Variants of a minibinder against nucleoside diphosphate kinase 1

The target is nucleoside diphosphate kinase 1 from a flowering plant (Magnoliopsida), an enzyme that transfers phosphate between nucleotides. Its site combines an exposed strand, flanked by nonpolar side chains, with a neighbouring helical surface that has charged residues around its rim.

Target sequence: MEQTFIMIKPDGVQRGLIGDIISRFEKKGFYLKGMKFMNVERSFAQQHYADLSDKPFFPGLVEYIISGPVVAMVWEGKDVVLTGRRIIGATRPWEAAPGTIRGDYAVEVGR

Starting binder, 69 residues: GELTPEEDRKLEKRLRGIAYLILMLLDDPDEARREFLEFVKKKGLSERFIKKYIEMFDEIQKKFVIISI

The two are predicted to dock like this:
Amino acid sequence: MEQTFIMIKPDGVQRGLIGDIISRFEKKGFYLKGMKFMNVERSFAQQHYADLSDKPFFPGLVEYIISGPVVAMVWEGKDVVLTGRRIIGATRPWEAAPGTIRGDYAVEVGR
Amino acid sequence: GELTPEEDRKLEKRLRGIAYLILMLLDDPDEARREFLEFVKKKGLSERFIKKYIEMFDEIQKKFVIISI
């Protein structure tokens, strides 16, 4: 059975959207196979940061992703990768359909 | 350059970590792929290894979905 990795970034956690996101996947008939409420460690980001540091936007993105906890999940189901992306919606909020997570809640494009 | 099997294994593990970091940081899938490709090309590897690691990234990206809100 197909599996996909899905991570809720710190802003989604801070806004209290964990339960709604999980509910949408479960209602579609997918199975939660793993979940971890965790912080992305600064040491992990720094381990790779020197290799990427010549990009001016990376330091700010690193500070964002380590700014608070994330939820890392593995979901299982038929076509879960494609269907999961449809549930989440387009990356650009103005292109994300109503009823998708991004269409319902996002107000800015992430980087 | 060509890599020994041990060098390949160690670099692949490091590149998986870098791929996950790029995918966590960049929501735009085309930008994420471009950044990873630029990083790999700077390593001076033969085209065989560059292709291998880009294919690895493409497989990870296919299954790695980030919710940014």

The binder's first helix lies against target His48, Leu52, Phe58 and their neighbours, and its second helix forms salt bridges with target Lys55 and Arg111. Its C-terminal segment pairs as a strand with the backbone of target Phe5, Met7 and Lys9.

Structures and outcomes are computed, not measured: changes in binding reflect how a structure prediction model rates each interface. Each mutant is compared with the parent, the best design up to that point, and all edits are in the binder.

Val65Met, in the binder's strand, ranks better than the starting design. Valine touches target Arg85 and Ile88. Methionine keeps these contacts and the backbone pairing with target Phe5 and Met7, and also reaches Thr4, Ile6, Val81 and Gly84. The longer, flexible side chain probably fills the space between the target's strand and helix more fully, although a few contacts shift elsewhere too. This mutant becomes the parent.

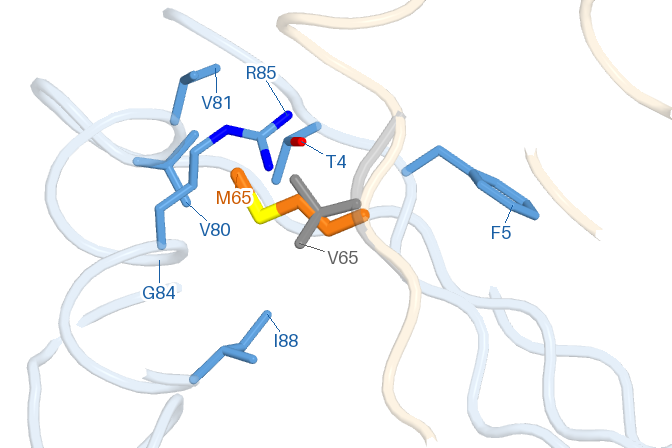
Val65Met is shown with the old side chain in gray, the new one in orange, and target residues including Thr4, Val81, Arg85 and Ile88 in blue. Throughout, dashed lines are the polar contacts of just the one model drawn; the text counts only contacts that most of the models share.

With Ile18Leu, in the first helix, predicted binding is improved. Isoleucine rests against target His48 and Leu52, and leucine adds Asp51 to these. Since the side chains are the same size, the benefit may come from leucine's different branching or its greater preference for helices. The edit is carried forward.

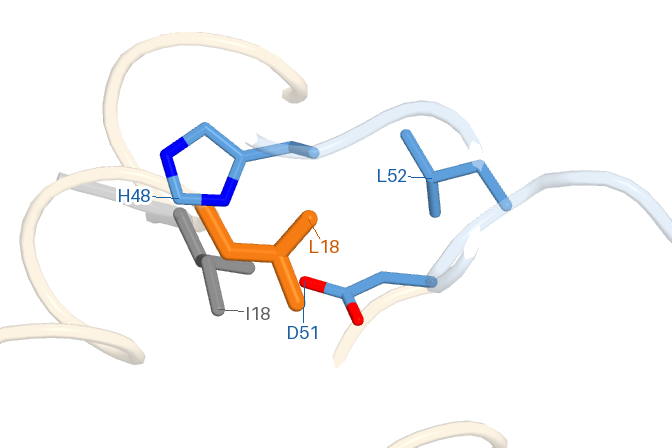
Ile18Leu is shown with target His48, Asp51 and Leu52.

Leu25Ala, at the end of the first helix, is expected to give a weaker binder. Leucine sits in a nonpolar patch formed by target Phe58, Leu61, Val62 and Ile65, whereas alanine reaches only Phe58. A methyl group likely leaves much of this patch uncovered, and a new contact between binder Leu21 and target Val62 does not make up the difference. The parent keeps Leu25.

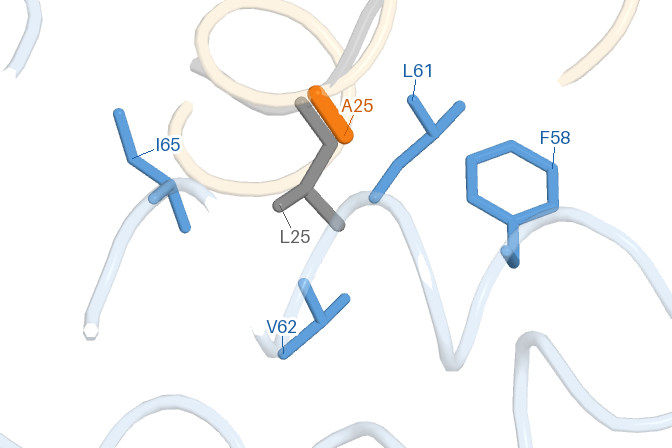
Leu25Ala appears beside target Phe58, Leu61, Val62 and Ile65.

Ile69Gly, at the binder's C terminus, ranks far worse. Isoleucine lies against target Asp11, Gly12, Arg15, Leu17, Tyr105 and Ala106. Glycine retains the backbone hydrogen bond to Asp11 and adds one to Arg15, but gives up all the side-chain packing. The end of the chain seems to need a nonpolar anchor, and glycine's flexibility may add to the cost. Ile69 stays.

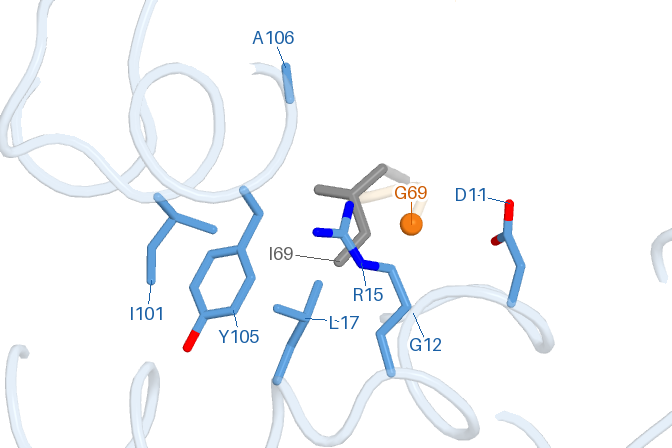
Ile69Gly is drawn with target residues including Asp11, Arg15, Leu17 and Tyr105.

Lys63Thr, where the third helix meets the strand, leaves predicted binding essentially unchanged. Threonine loses lysine's contact with target Val81 but preserves the backbone hydrogen bonds to target Thr4 and Phe5. This position appears to contribute mainly through its main chain. The edit is not kept.

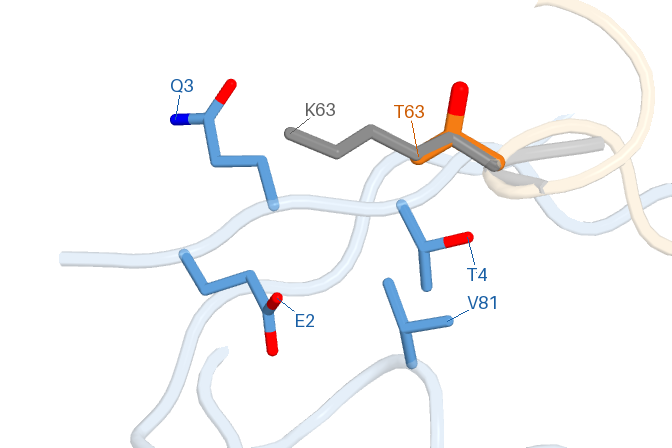
Lys63Thr is shown near target Glu2, Gln3, Thr4 and Val81.

Glu38Trp, in the second helix, ranks about level with the parent. The salt bridge to target Lys55 disappears, and tryptophan leans on target Asp54 instead. Either the new contact offsets the loss or the salt bridge contributes little, as is common for charge pairs near solvent. The parent retains Glu38.

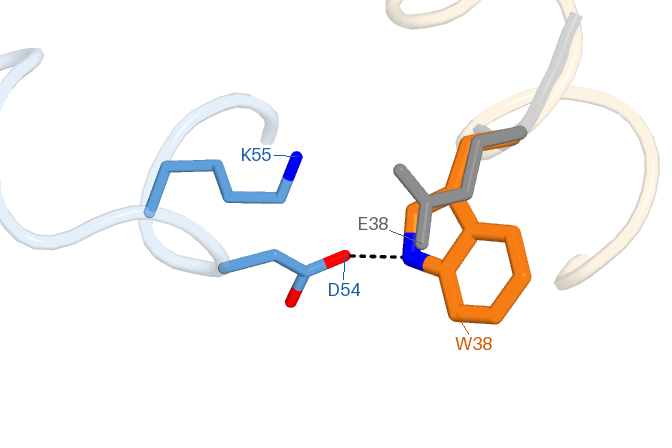
Glu38Trp appears with target Asp54 and Lys55.

For Ser68Asn, in the tail after the strand, predicted affinity is about the same. Serine and asparagine both touch target Lys9, so exchanging one small polar side chain for another seems to offer the target nothing new. Serine remains.

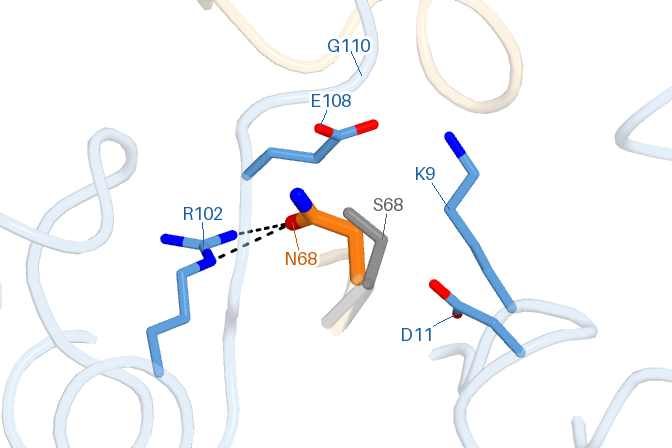
Ser68Asn is drawn with target Lys9, Asp11, Arg102, Glu108 and Gly110.

Met65Ile, in the strand, lowers predicted affinity. Isoleucine maintains the backbone pairing and the contacts with target Thr4, Ile6, Arg85 and Ile88, but falls short of Val81 and Gly84. Valine misses those residues too, which suggests that reaching this part of the target helix matters more than the strand preference of a beta-branched residue. Met65 is retained.

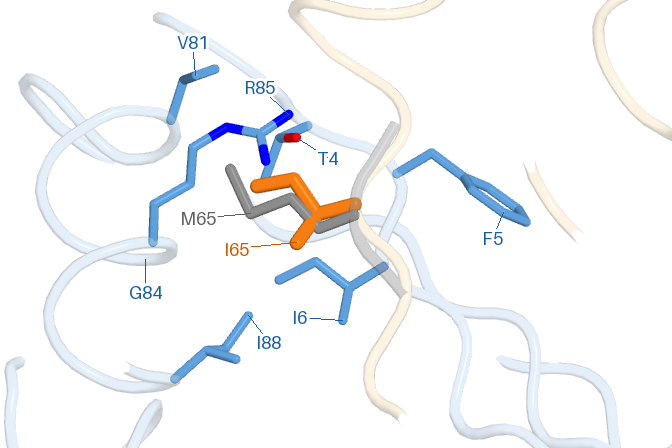
Met65Ile is shown among target residues including Ile6, Val81, Gly84 and Ile88.

Ser68Tyr, in the tail, ranks worse. Tyrosine still touches target Lys9, and it adds contact with target Arg102, a backbone hydrogen bond to that residue and a hydrogen bond to the backbone of target Thr91. These gains do not explain the outcome. Given that asparagine is tolerated, the bulky ring may be awkward to accommodate. The edit is dropped.

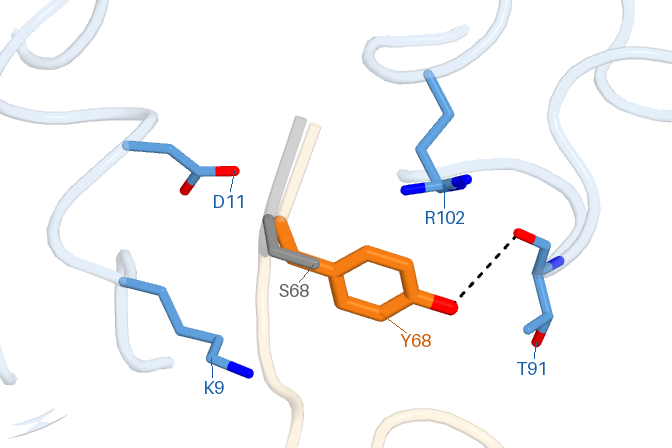
Ser68Tyr appears beside target Lys9, Asp11, Thr91 and Arg102.

The Ile66Val mutant, altered in the strand, is expected to be a stronger binder. Both residues touch target Lys9 and make a backbone hydrogen bond to target Arg102, while elsewhere binder Ile22 loosens from target Leu52. The contacts give no clear reason for the gain, though a smaller side chain may sit more easily here. Val66 joins Leu18 and Met65 in the parent.

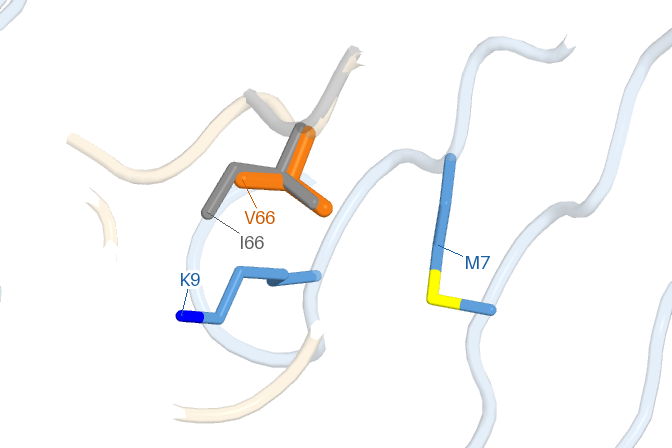
Ile66Val is shown with target Met7 and Lys9.

Ile22Lys, in the first helix, reduces predicted binding. Isoleucine only grazes target Leu52, and lysine makes similarly faint contact with Asp51, Leu52 and Phe58, forming no salt bridge. Nearby, binder Leu18 loses target His48 and binder Met24 loses target Ile65. An unpaired charge beside the nonpolar patch may disturb how the helix sits. Ile22 stays.

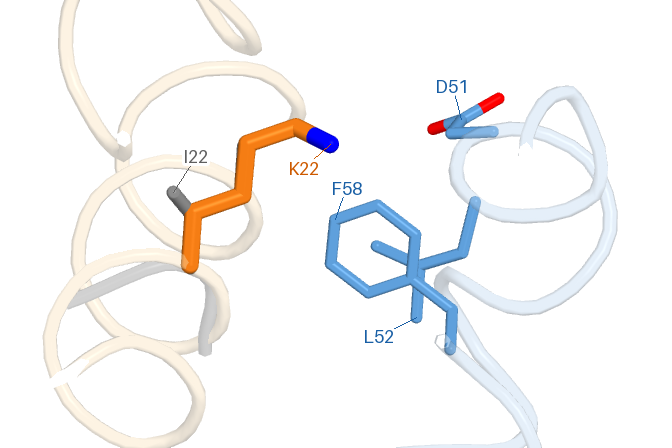
Ile22Lys is drawn near target Asp51, Leu52 and Phe58.

Ile69Gly, now made in the parent carrying Val66, ranks worse. The terminal residue loses its packing against target Arg15, Leu17 and Tyr105, leaving only backbone hydrogen bonds to Asp11 and Arg15. Contacts also rearrange elsewhere: binder Ile67 loses target Ile6, for example, and binder Asp28 gains a salt bridge to target Arg92. A penalty in both backgrounds supports the idea of a terminal anchor, and the edit is again discarded.

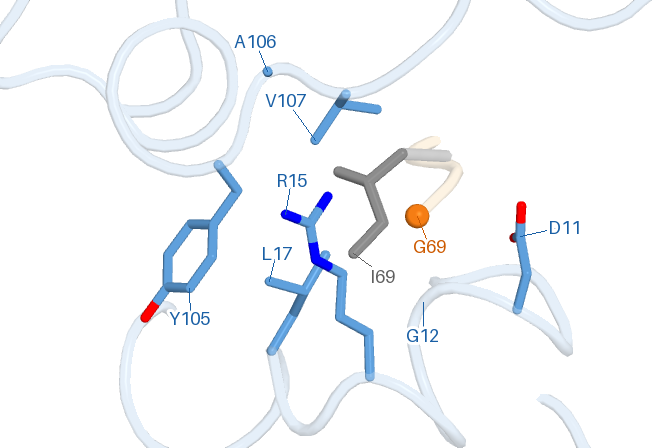
Ile69Gly appears with target residues including Asp11, Arg15, Leu17, Tyr105 and Val107.

Glu38Asn, in the second helix, makes no appreciable difference to predicted binding. Asparagine gives up the salt bridge to target Lys55 and merely brushes target Ser53. Binder Glu35 also lets go of Lys55 and settles against Ser53. Together with the tryptophan mutant, this suggests that charge pairing with Lys55 is dispensable. The parent is unchanged.

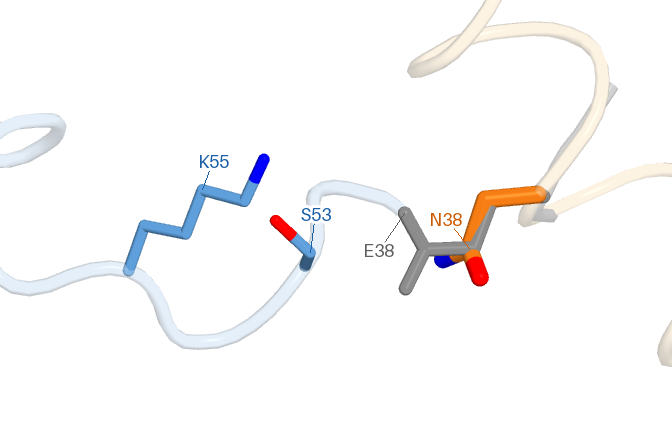
Glu38Asn is shown beside target Ser53 and Lys55.

Ile69Val, at the C terminus, ranks about the same as the parent. Valine preserves the contacts with target Arg15, Leu17 and Tyr105, fits against Asp11, and adds backbone hydrogen bonds to Arg15 and Val107. Unlike glycine, it apparently has enough nonpolar surface to hold the tail in place. With no gain in rank, Ile69 is kept.

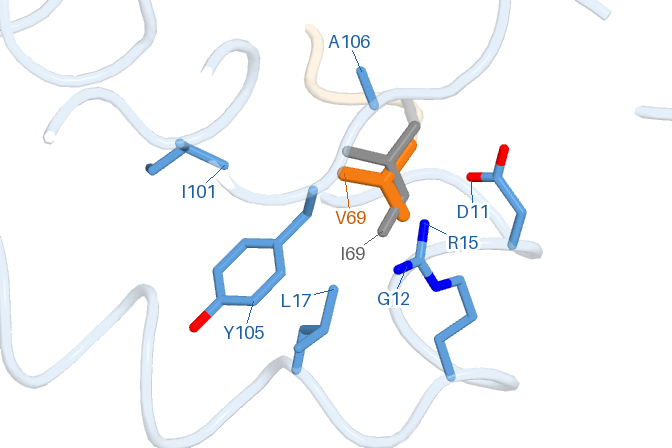
Ile69Val is drawn among target residues including Asp11, Arg15, Leu17 and Tyr105.

With Ile67Ser, in the strand, predicted affinity is much lower. Isoleucine fits into a cluster of target Ile6, Ile21, Ile88 and Ile101. Serine loses all of these contacts, although its backbone still pairs with target Met7 and Lys9. A small polar group likely leaves this hydrophobic pocket unfilled, a loss that strand pairing cannot cover. The parent keeps Ile67.

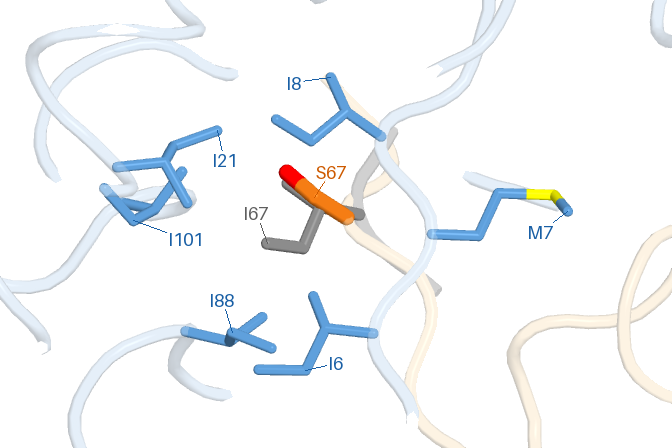
Ile67Ser is shown with target residues including Ile6, Ile21, Ile88 and Ile101.

Leu26Tyr, in the loop after the first helix, is expected to weaken binding. Leucine touches target Phe58 and Arg111, whereas tyrosine lies against Phe57 and Leu61. Binder Asp27 also loses its backbone hydrogen bond with target Arg111. The larger ring may shift the loop away from the target's C-terminal end. The edit is not carried forward.

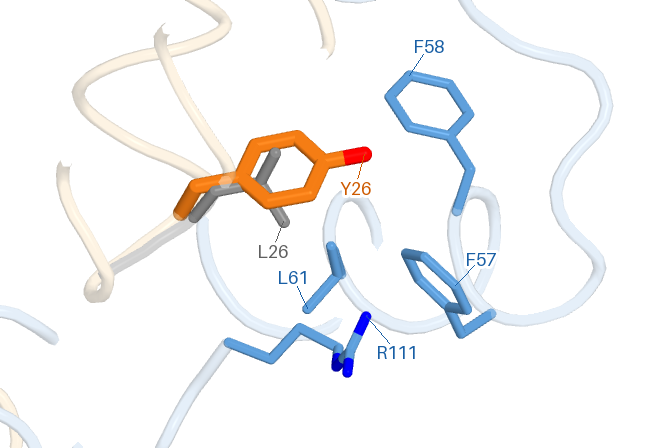
Leu26Tyr appears with target Phe57, Phe58, Leu61 and Arg111.

The best design combines Ile18Leu, Val65Met and Ile66Val. It ranks far better than the starting binder, and its interface is predicted with confidence.

Final sequence: GELTPEEDRKLEKRLRGLAYLILMLLDDPDEARREFLEFVKKKGLSERFIKKYIEMFDEIQKKFMVISI

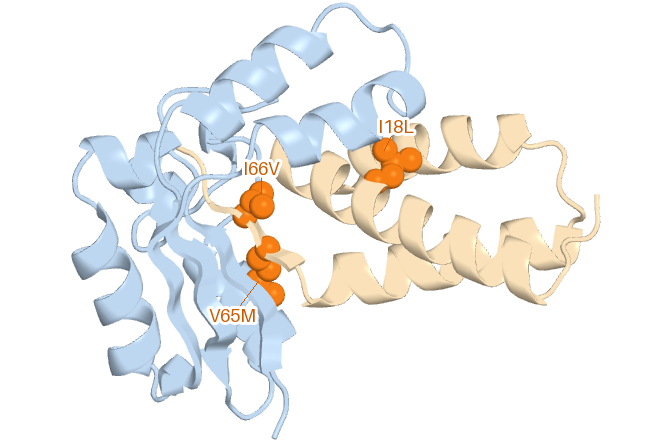
The final complex is shown with the target in pale blue, the binder in pale orange and the side chains that differ from the start as orange spheres.

Against this target, the predictions favor a binder strand that pairs with target Phe5, Met7 and Lys9 and is secured by nonpolar side chains. Binder position 67 does well with isoleucine in the target's isoleucine cluster, and position 69 calls for an aliphatic group, either isoleucine or valine, against target Leu17 and Tyr105. At binder position 65, methionine's reach is preferred to valine or isoleucine, while at 66 valine is preferred to isoleucine. On the helical side, the predictions favor leucine at binder positions 18, 25 and 26, with Leu25 covering the patch around target Phe58 and Leu61.

Binder positions 38 and 63 tolerate the substitutions tried, and 68 accepts a small polar residue. The changes to avoid, by these predictions, are stripping the nonpolar side chains from 25, 67 or 69, placing lysine at 22, and introducing a bulky tyrosine at 26 or 68, even where it makes new contacts.